The target was the winged helix-turn-helix protein DUF2582 from Fusobacteriota.

Target sequence: MKYSFEMIGNNAGIIWKTLADKPKQSIVELEKETKLKRDEILLALGWLIKEDKLTYEKIGRGIKFYLK

Starting antibody Fv, numbered sequentially along each chain: VH: QVQLVQSGGEVKKPGASVKVSCKASGYTSTGDLISWVRQAPGQGLEWMGWIYPAKGLTKYAQKVQGRVSMTIDTHTSTANMELRSLRSDDTAVYYCAKESLRIFLRSEELGEMVWGQGTTVTVSS VL: DVVMTQSPLSLPVTLGQPASISCRSSQSLNPRNGFAVLSWFQQRPGQSPRRLIYKASNRASGVPDRFSGSGSGTDFTLKISRVEAEDVGVYYCMQTLFSPSTFGGGTKVEIK

The predicted pose of the binder on its target:
């Protein structure tokens, strides 16, 4: 299996910590900050959404994520 | 059951470099954060930085930025912290610690925080 | 940097009596409507630190139930309900929400 429960959860943890340090990040900005691939970030964001830890806002064409 | 075993103590002169190793034994998760913390004699704890082994992503405290490198050797399950251009105020016990990134999540799965035994680095003329 | 202020700096206690240690942060350690990202550590003389409490109030595995944590936002407390001889050492609070992670200055608990 390419992605494990443990790996996705740990990536969610690093995304969470990154957003705690620098709020309001796009996926592109998260790629730069974490070195995670886009697919890894999307799975991690899904985990955080499932935990009700994220909100987002639409800024122009883009979406920025931040901790609730 | 996870243990972190650090390299032995070292005495260094100002201007030299030191590398402290931290080897994990027992079950280990490659996604756990490895943090480095030091403690000068008679003083409190000071965070130095962390490494996220899965991507080699590092974050360093500003006080040591530019002088420190944290790496992981996944072949030997060994984290390394190198501190360069040593000064007398770098004299401290250096600890590695391993913790789960899921501690920030609602999940009740605990990554136990495990500390190494400490490595004394003495910087003197 | 987030400043973590502990009080008291030194806490002499009588065996069997309660102890209370305060930690205050310069910024809230709660994300919006989330749990506080604060840990308490114990360092016995000559030993490595050991985590007692995480998320402000959760006891780590293997930690006796005489240890409890409470608080949120900027004010946190570690309590020992009945101090035992093995509880001698220095206690630190630590925040990991903001970079850099920062520790309080420590509270030395000793038996008087």
């Amino acid at each position: 299996m390419k992605y494990s429960f443990e790996m996705i959860g740990n990536n969610a943890g690093i995304i969470w910590k990154t957003l705690a340090d620098k709020p309001k990040q796009s996926i592109v900005e998260l790629e730069k900050e974490t070195k995670l691939k886009r697919d890894e970030i999307l799975l991690a964001l899904g985990w955080l959404i499932k935990e009700d830890k994220l909100t987002y806002e639409k800024i122009g064409r883009g979406i920025k994520f931040y901790l609730k | 059951q996870v243990q972190l075993v650090q390299s032995g103590g070292e005495v260094k002169k100002p201007g030299a470099s030191v590398k402290v190793s931290c080897k994990a034994s027992g079950y280990t998760s490659t996604g756990d954060l490895i943090s480095w913390v030091r403690q000068a004699p008679g003083q409190g704890l000071e965070w130095m930085g962390w490494i996220y082994p899965a991507k080699g992503l590092t974050k360093y405290a500003q006080k040591v930025q530019g002088r420190v490198s944290m790496t992981i050797d996944t072949h030997t399950s060994t984290a390394n912290m190198e501190l360069r251009s040593l000064r007398s105020d770098d004299t401290a016990v250096y600890y590695c610690a391993k913790e789960s990134l899921r501690i920030f999540l609602r999940s009740e799965e605990l990554g136990e925080m495990v500390w190494g035994q400490g490595t004394t680095v003495t910087v003197s003329s | 940097d987030v400043v973590m202020t502990q009080s008291p700096l030194s806490l002499p206690v009588t065996l069997g009596q309660p102890a209370s240690i305060s930690c205050r942060s310069s910024q809230s350690l709660n994300p919006r409507n989330g749990f506080a990202v604060l840990s308490w550590f114990q360092q016995r003389p000559g030993q490595s630190p050991r985590r007692l409490i995480y998320k402000a109030s959760n006891r780590a595995s293997g930690v006796p139930d005489r240890f409890s944590g409470s608080g949120s936002g900027t004010d946190f407390t570690l309590k020992i309900s009945r101090v035992e001889a093995e509880d001698v050492g220095v206690y630190y609070c630590m925040q990991t929400l903001f970079s850099p992670s920062t520790f309080g200055g420590g509270t030395k608990v000793e038996i008087k």

All structures and outcomes described here are computed predictions, and none was tested experimentally.

## Mutant 1

The changes were heavy-chain L105->P + R106->K + light-chain P31->Q. L105 had packed against target A12 and W47, R106 had hydrogen-bonded to target E51, and P31 had touched target W16. The computed result was much weaker binding. No reliable pose emerged, leaving the cause uncertain, although proline may have distorted CDR-H3.

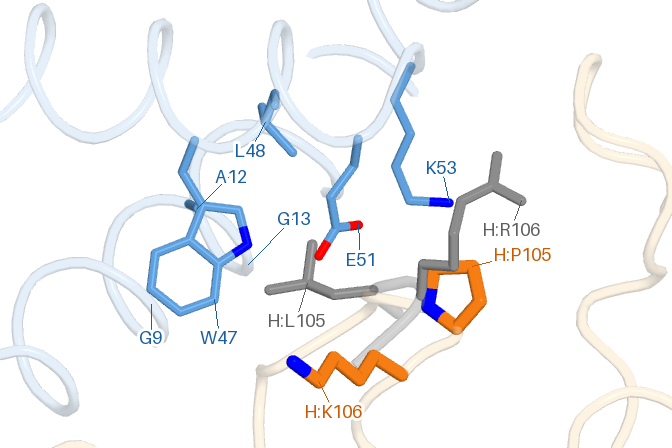
Heavy-chain L105->P + R106->K, overlaid on the earlier pose near target A12, W47 and E51, with old side chains gray, new ones orange and target residues blue. Dashes in these pictures mark polar contacts in a single prediction; the discussion ignores those that don't recur across predictions.

## Mutant 2

Heavy-chain A54->Y replaced a CDR-H2 residue that lacked stable target contact. The change raised predicted affinity and was carried forward. Tyrosine packed against target M7, L36 and E40 and hydrogen-bonded to E40, apparently suiting a patch that is partly hydrophobic and partly polar.

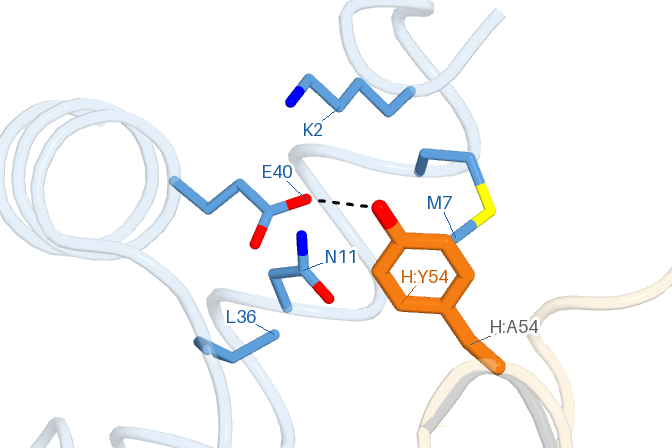
Heavy-chain A54->Y near target M7, L36 and E40.

## Mutant 3

Heavy-chain G31->F + light-chain N33->D altered both CDR1 loops, where G31 had made a backbone hydrogen bond to target N10 and N33 had grazed target K68. The mutant was predicted to grip more firmly and became the baseline. F31 covered target E6, M7 and N10, while D33 remained marginal. Added packing was the likelier cause, though neither change was isolated.

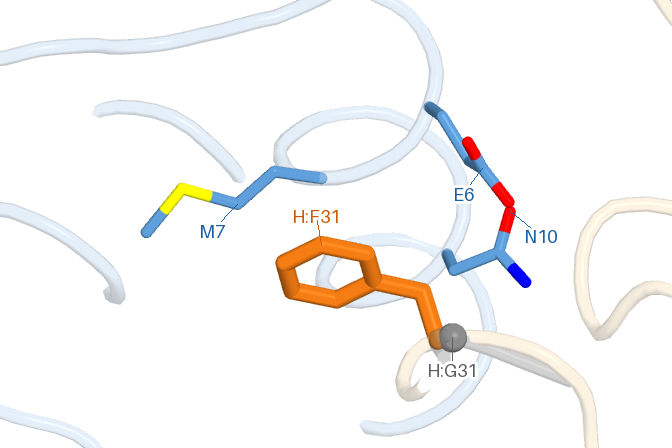
Heavy-chain G31->F near target E6, M7 and N10.

## Mutant 4

Heavy-chain Y54->D + L57->M + S100->D replaced the new tyrosine, a leucine against target I14 and T34, and a serine brushing target N10. A large affinity loss was predicted. The pose was unreliable, but D54 would plausibly have lost the ring's packing and repelled target E40.

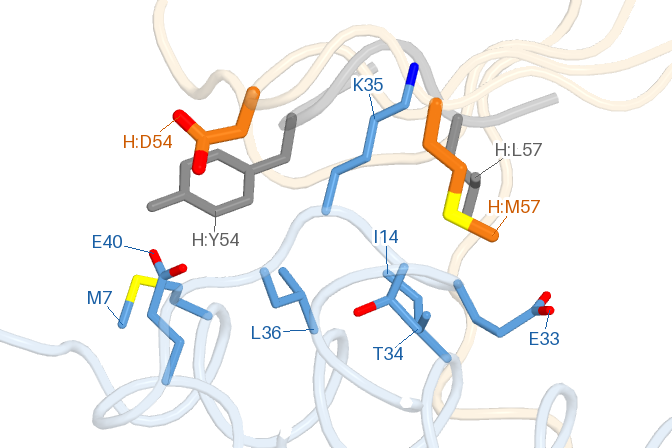
Heavy-chain Y54->D + L57->M near target M7, I14, T34 and E40.

## Mutant 5

Heavy-chain L101->I + R102->G lay in CDR-H3, where L101 had contacted target N10, G13 and I14, and R102 target F5, G9, N10 and W47. Computed binding was far weaker. Isoleucine retained leucine's partners, whereas glycine offered only a backbone hydrogen bond to target N10, suggesting that the missing arginine mattered more.

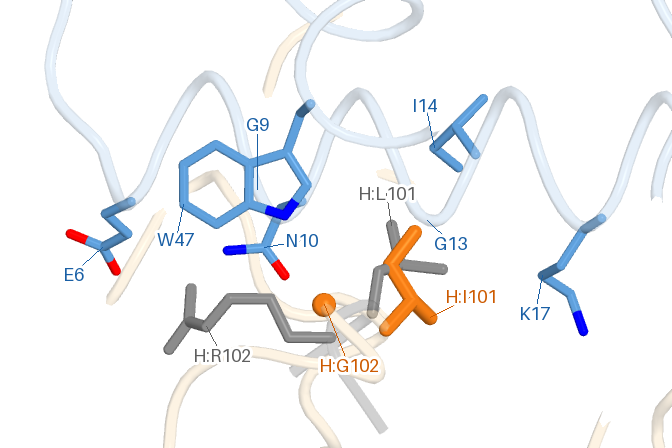
Heavy-chain L101->I + R102->G near target G9, N10, I14 and W47.

## Mutant 6

Heavy-chain D32->G removed a negative charge close to target E6. Predicted affinity stayed about level, and the baseline was kept. G32 hydrogen-bonded to target N10 through its backbone, but heavy-chain R102 lost its packing there, perhaps offsetting any benefit.

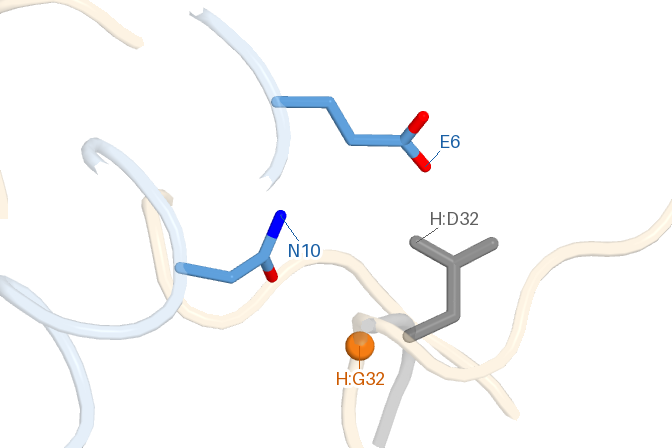
Heavy-chain D32->G near target E6 and N10.

## Mutant 7

Heavy-chain R102->G alone removed the side chain lying against target F5, G9, N10 and W47. The resulting binder was predicted to grip far less firmly. Only a backbone hydrogen bond to target N10 remained, and heavy-chain F104 and L105 also lost contacts. The long arginine probably both covered the target and braced the loop.

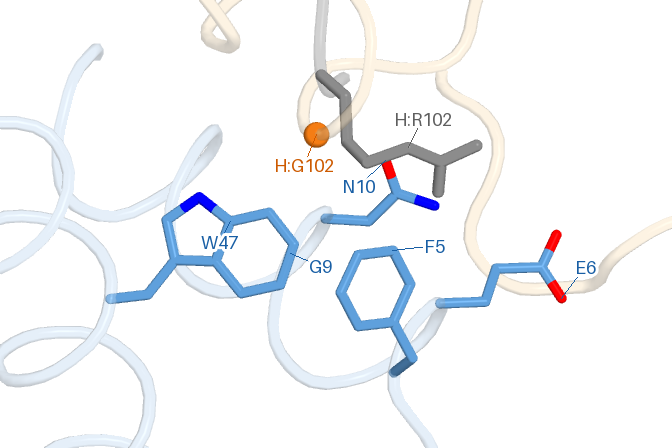
Heavy-chain R102->G near target F5, G9, N10 and W47.

## Mutant 8

Heavy-chain Y54->A + light-chain T96->D reverted the tyrosine at target M7, L36 and E40 and replaced a CDR-L3 threonine whose backbone bonded to target K17. Predicted affinity fell. D96 formed a salt bridge with target K17, but A54 made no lasting contact. Given mutant 2, the lost tyrosine probably outweighed the new charge pair.

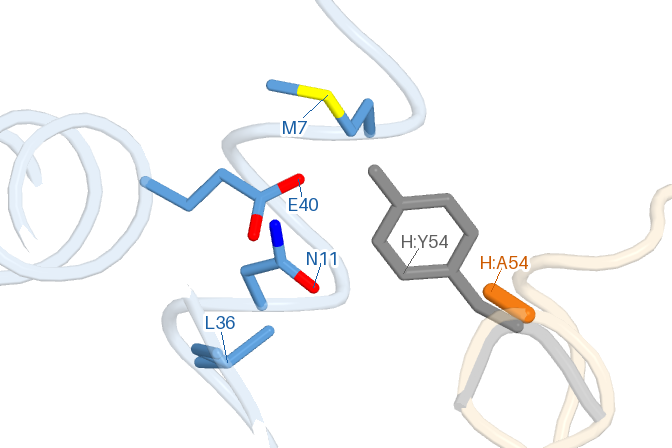
Heavy-chain Y54->A near target M7, L36 and E40.

## Mutant 9

The changes were heavy-chain Y52->E + R106->G + light-chain S99->L. Y52 had packed on target N10 and I14 and hydrogen-bonded to N11; R106 had bonded to target E51, and S99 to target K17 and D21. Computed binding was much weaker. E52 touched only target I14, G106 kept just a backbone bond to E51, and L99 merely rested on D21. The lost hydrogen bonds may have contributed jointly.

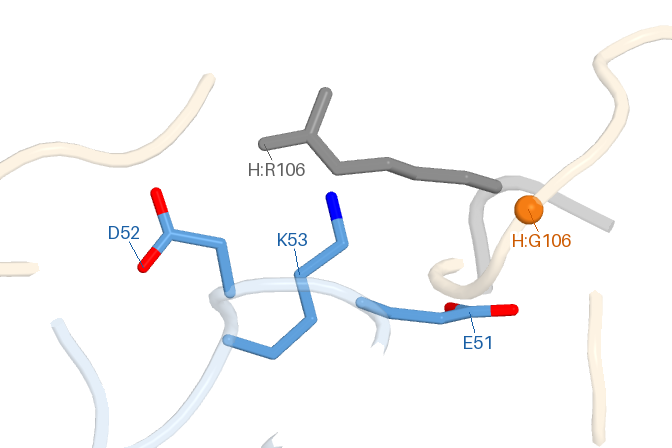
Heavy-chain R106->G near target E51 and K53.

## Mutant 10

Heavy-chain K55->W + S100->Y + R102->L replaced a lysine salt-bridged to target E40, the serine beside target N10, and the arginine reaching target W47. Predicted affinity dropped sharply. No dependable pose was obtained, so lost positive charge and crowding by the rings remained conjectures.

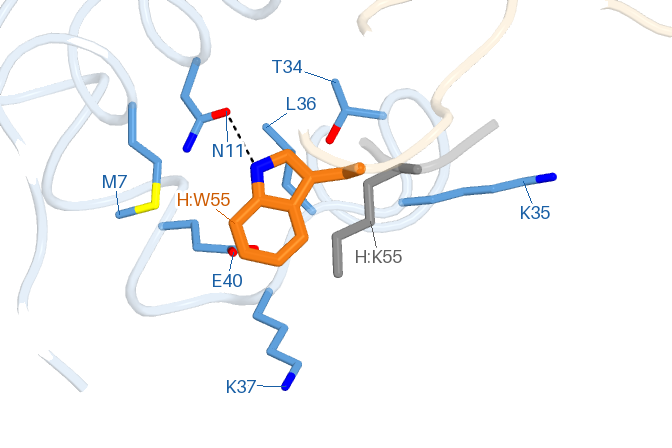
Heavy-chain K55->W near target K35, L36 and E40.

## Mutant 11

The changes were heavy-chain L105->F + light-chain F98->Y + S99->T. L105 had contacted target A12, G13, W16, W47 and K53, F98 had grazed target K17, and S99 had bonded to target K17 and D21. The mutant was predicted to grip more firmly and became the baseline. F105 left K53 but additionally reached target G9, L48 and E51; Y98 packed on target A20, and T99 bonded to D21 through backbone and side chain. The phenyl ring plausibly filled the hollow beside the target tryptophans better, although no change was isolated.

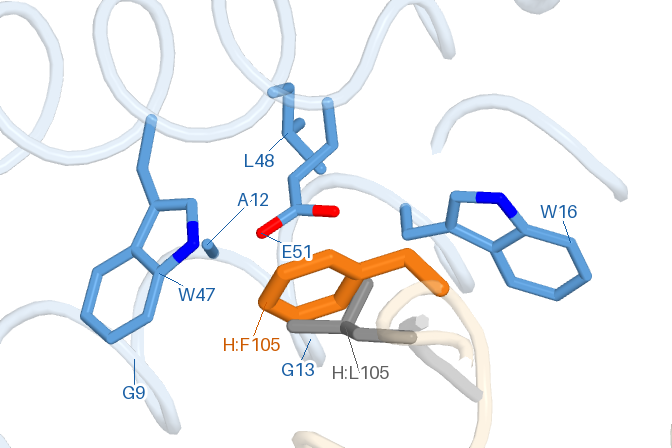
Heavy-chain L105->F among target G9, A12, W16, W47 and L48.

## Mutant 12

Heavy-chain F31->V + L101->E + F105->L replaced hydrophobic residues against target M7, I14 and W47, respectively. A large affinity loss was predicted. V31 no longer reached target M7, and L105 lost target G9, L48 and E51. E101 hydrogen-bonded to target N10 but placed a charge against I14, probably compounding the reduced packing.

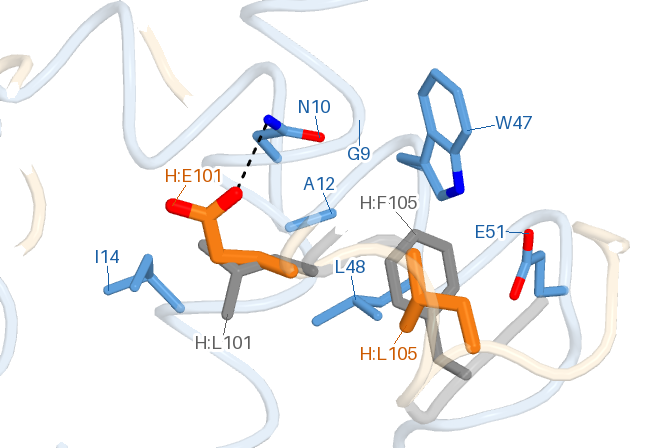
Heavy-chain L101->E + F105->L near target N10, I14, W47 and L48.

## Mutant 13

Heavy-chain L33->I + S100->T + light-chain R32->P replaced a leucine without steady contact, a serine now hydrogen-bonded to target N10, and an arginine against target K68. Computed binding was weaker. The new residues' contacts were unchanged and did not explain this, but light-chain Y98 lost target A20 and heavy-chain W50 lost target K17, possibly through altered loop shapes.

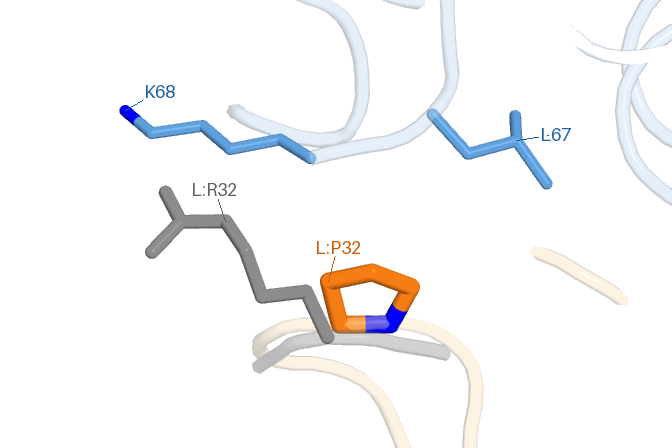
Light-chain R32->P near target L67 and K68.

## Mutant 14

Heavy-chain F31->G + R102->G + R106->K removed the ring over target E6, M7 and N10 and both arginines then touching target F5. Predicted affinity fell far below the baseline. G31 only skimmed target N10, K106 only skimmed target E51, and G102 held no stable contact. Mutant 7 suggested that losing R102 could have sufficed.

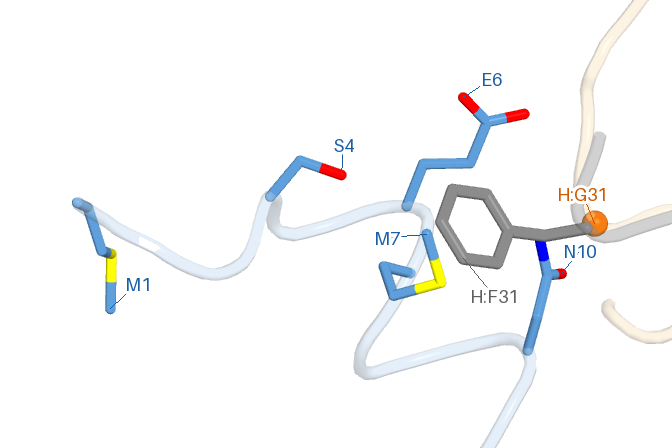
Heavy-chain F31->G near target E6, M7 and N10.

## Mutant 15

The changes were heavy-chain S29->T + Y54->D + light-chain T99->V. S29 had brushed target E6, Y54 had engaged target M1, M7, L36 and E40, and T99 had bonded to target D21. The mutant was predicted to grip much less firmly. T29 and V99 lacked steady contacts, and D54 sat near the like-charged target E40. Repulsion, lost ring packing and the missing hydroxyl at position 99 probably all contributed.

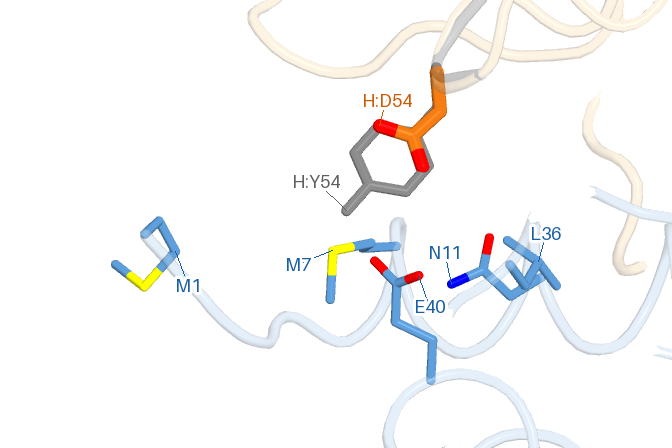
Heavy-chain Y54->D near target M1, M7, L36 and E40.

## Mutant 16

Heavy-chain L57->I + R106->K altered residues that had packed on target I14, T34 and K35 and on target F5, respectively. A loss of affinity was predicted. I57 retained only target T34, while K106 made a backbone bond to target E51. Isoleucine's earlier branching may have shortened its reach, though the lysine could have shared responsibility.

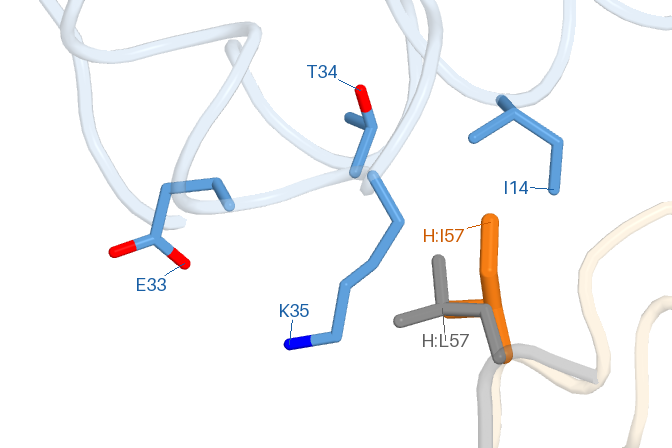
Heavy-chain L57->I near target I14, T34 and K35.

## Final design

Mutant 11 was the best overall, with a confidently modelled interface and much stronger predicted binding than the starting antibody. It carried heavy-chain G31->F + A54->Y + L105->F and light-chain N33->D + F98->Y + S99->T.

Final sequence: VH: QVQLVQSGGEVKKPGASVKVSCKASGYTSTFDLISWVRQAPGQGLEWMGWIYPYKGLTKYAQKVQGRVSMTIDTHTSTANMELRSLRSDDTAVYYCAKESLRIFFRSEELGEMVWGQGTTVTVSS VL: DVVMTQSPLSLPVTLGQPASISCRSSQSLNPRDGFAVLSWFQQRPGQSPRRLIYKASNRASGVPDRFSGSGSGTDFTLKISRVEAEDVGVYYCMQTLYTPSTFGGGTKVEIK

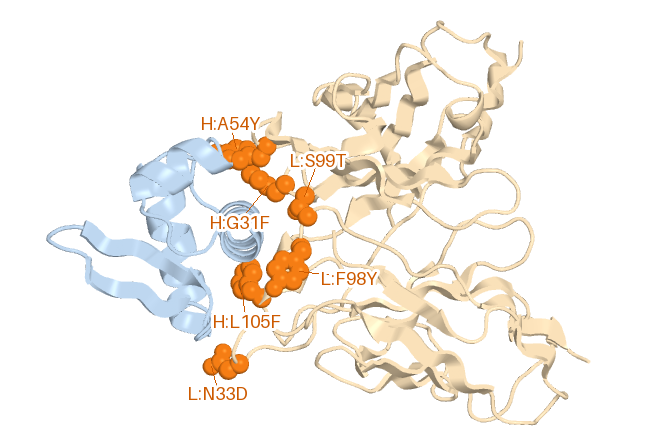
The final complex, with the target pale blue, the binder pale orange and side chains differing from the start as orange spheres.

The predictions favored broad heavy-chain packing along the target helix containing N10 and I14 and on neighboring surfaces. Single changes supported tyrosine at heavy-chain 54, against target M7, L36 and E40, and arginine at heavy-chain 102, across target F5, G9 and W47. Combined changes suggested phenylalanine at heavy-chain 31 over target M7 and at 105 beside target W16 and W47, with leucines at 57 and 101 against target I14. Polar support came from heavy-chain Y52 at target N11, heavy-chain K55 at target E40, and a small hydroxyl side chain at light-chain 99 facing target D21.

The predictions disfavored glycine at heavy-chain 102 and, less conclusively, shrinking the aromatic residues, placing acids beside target E40 or I14, and putting hydrophobic side chains against target D21.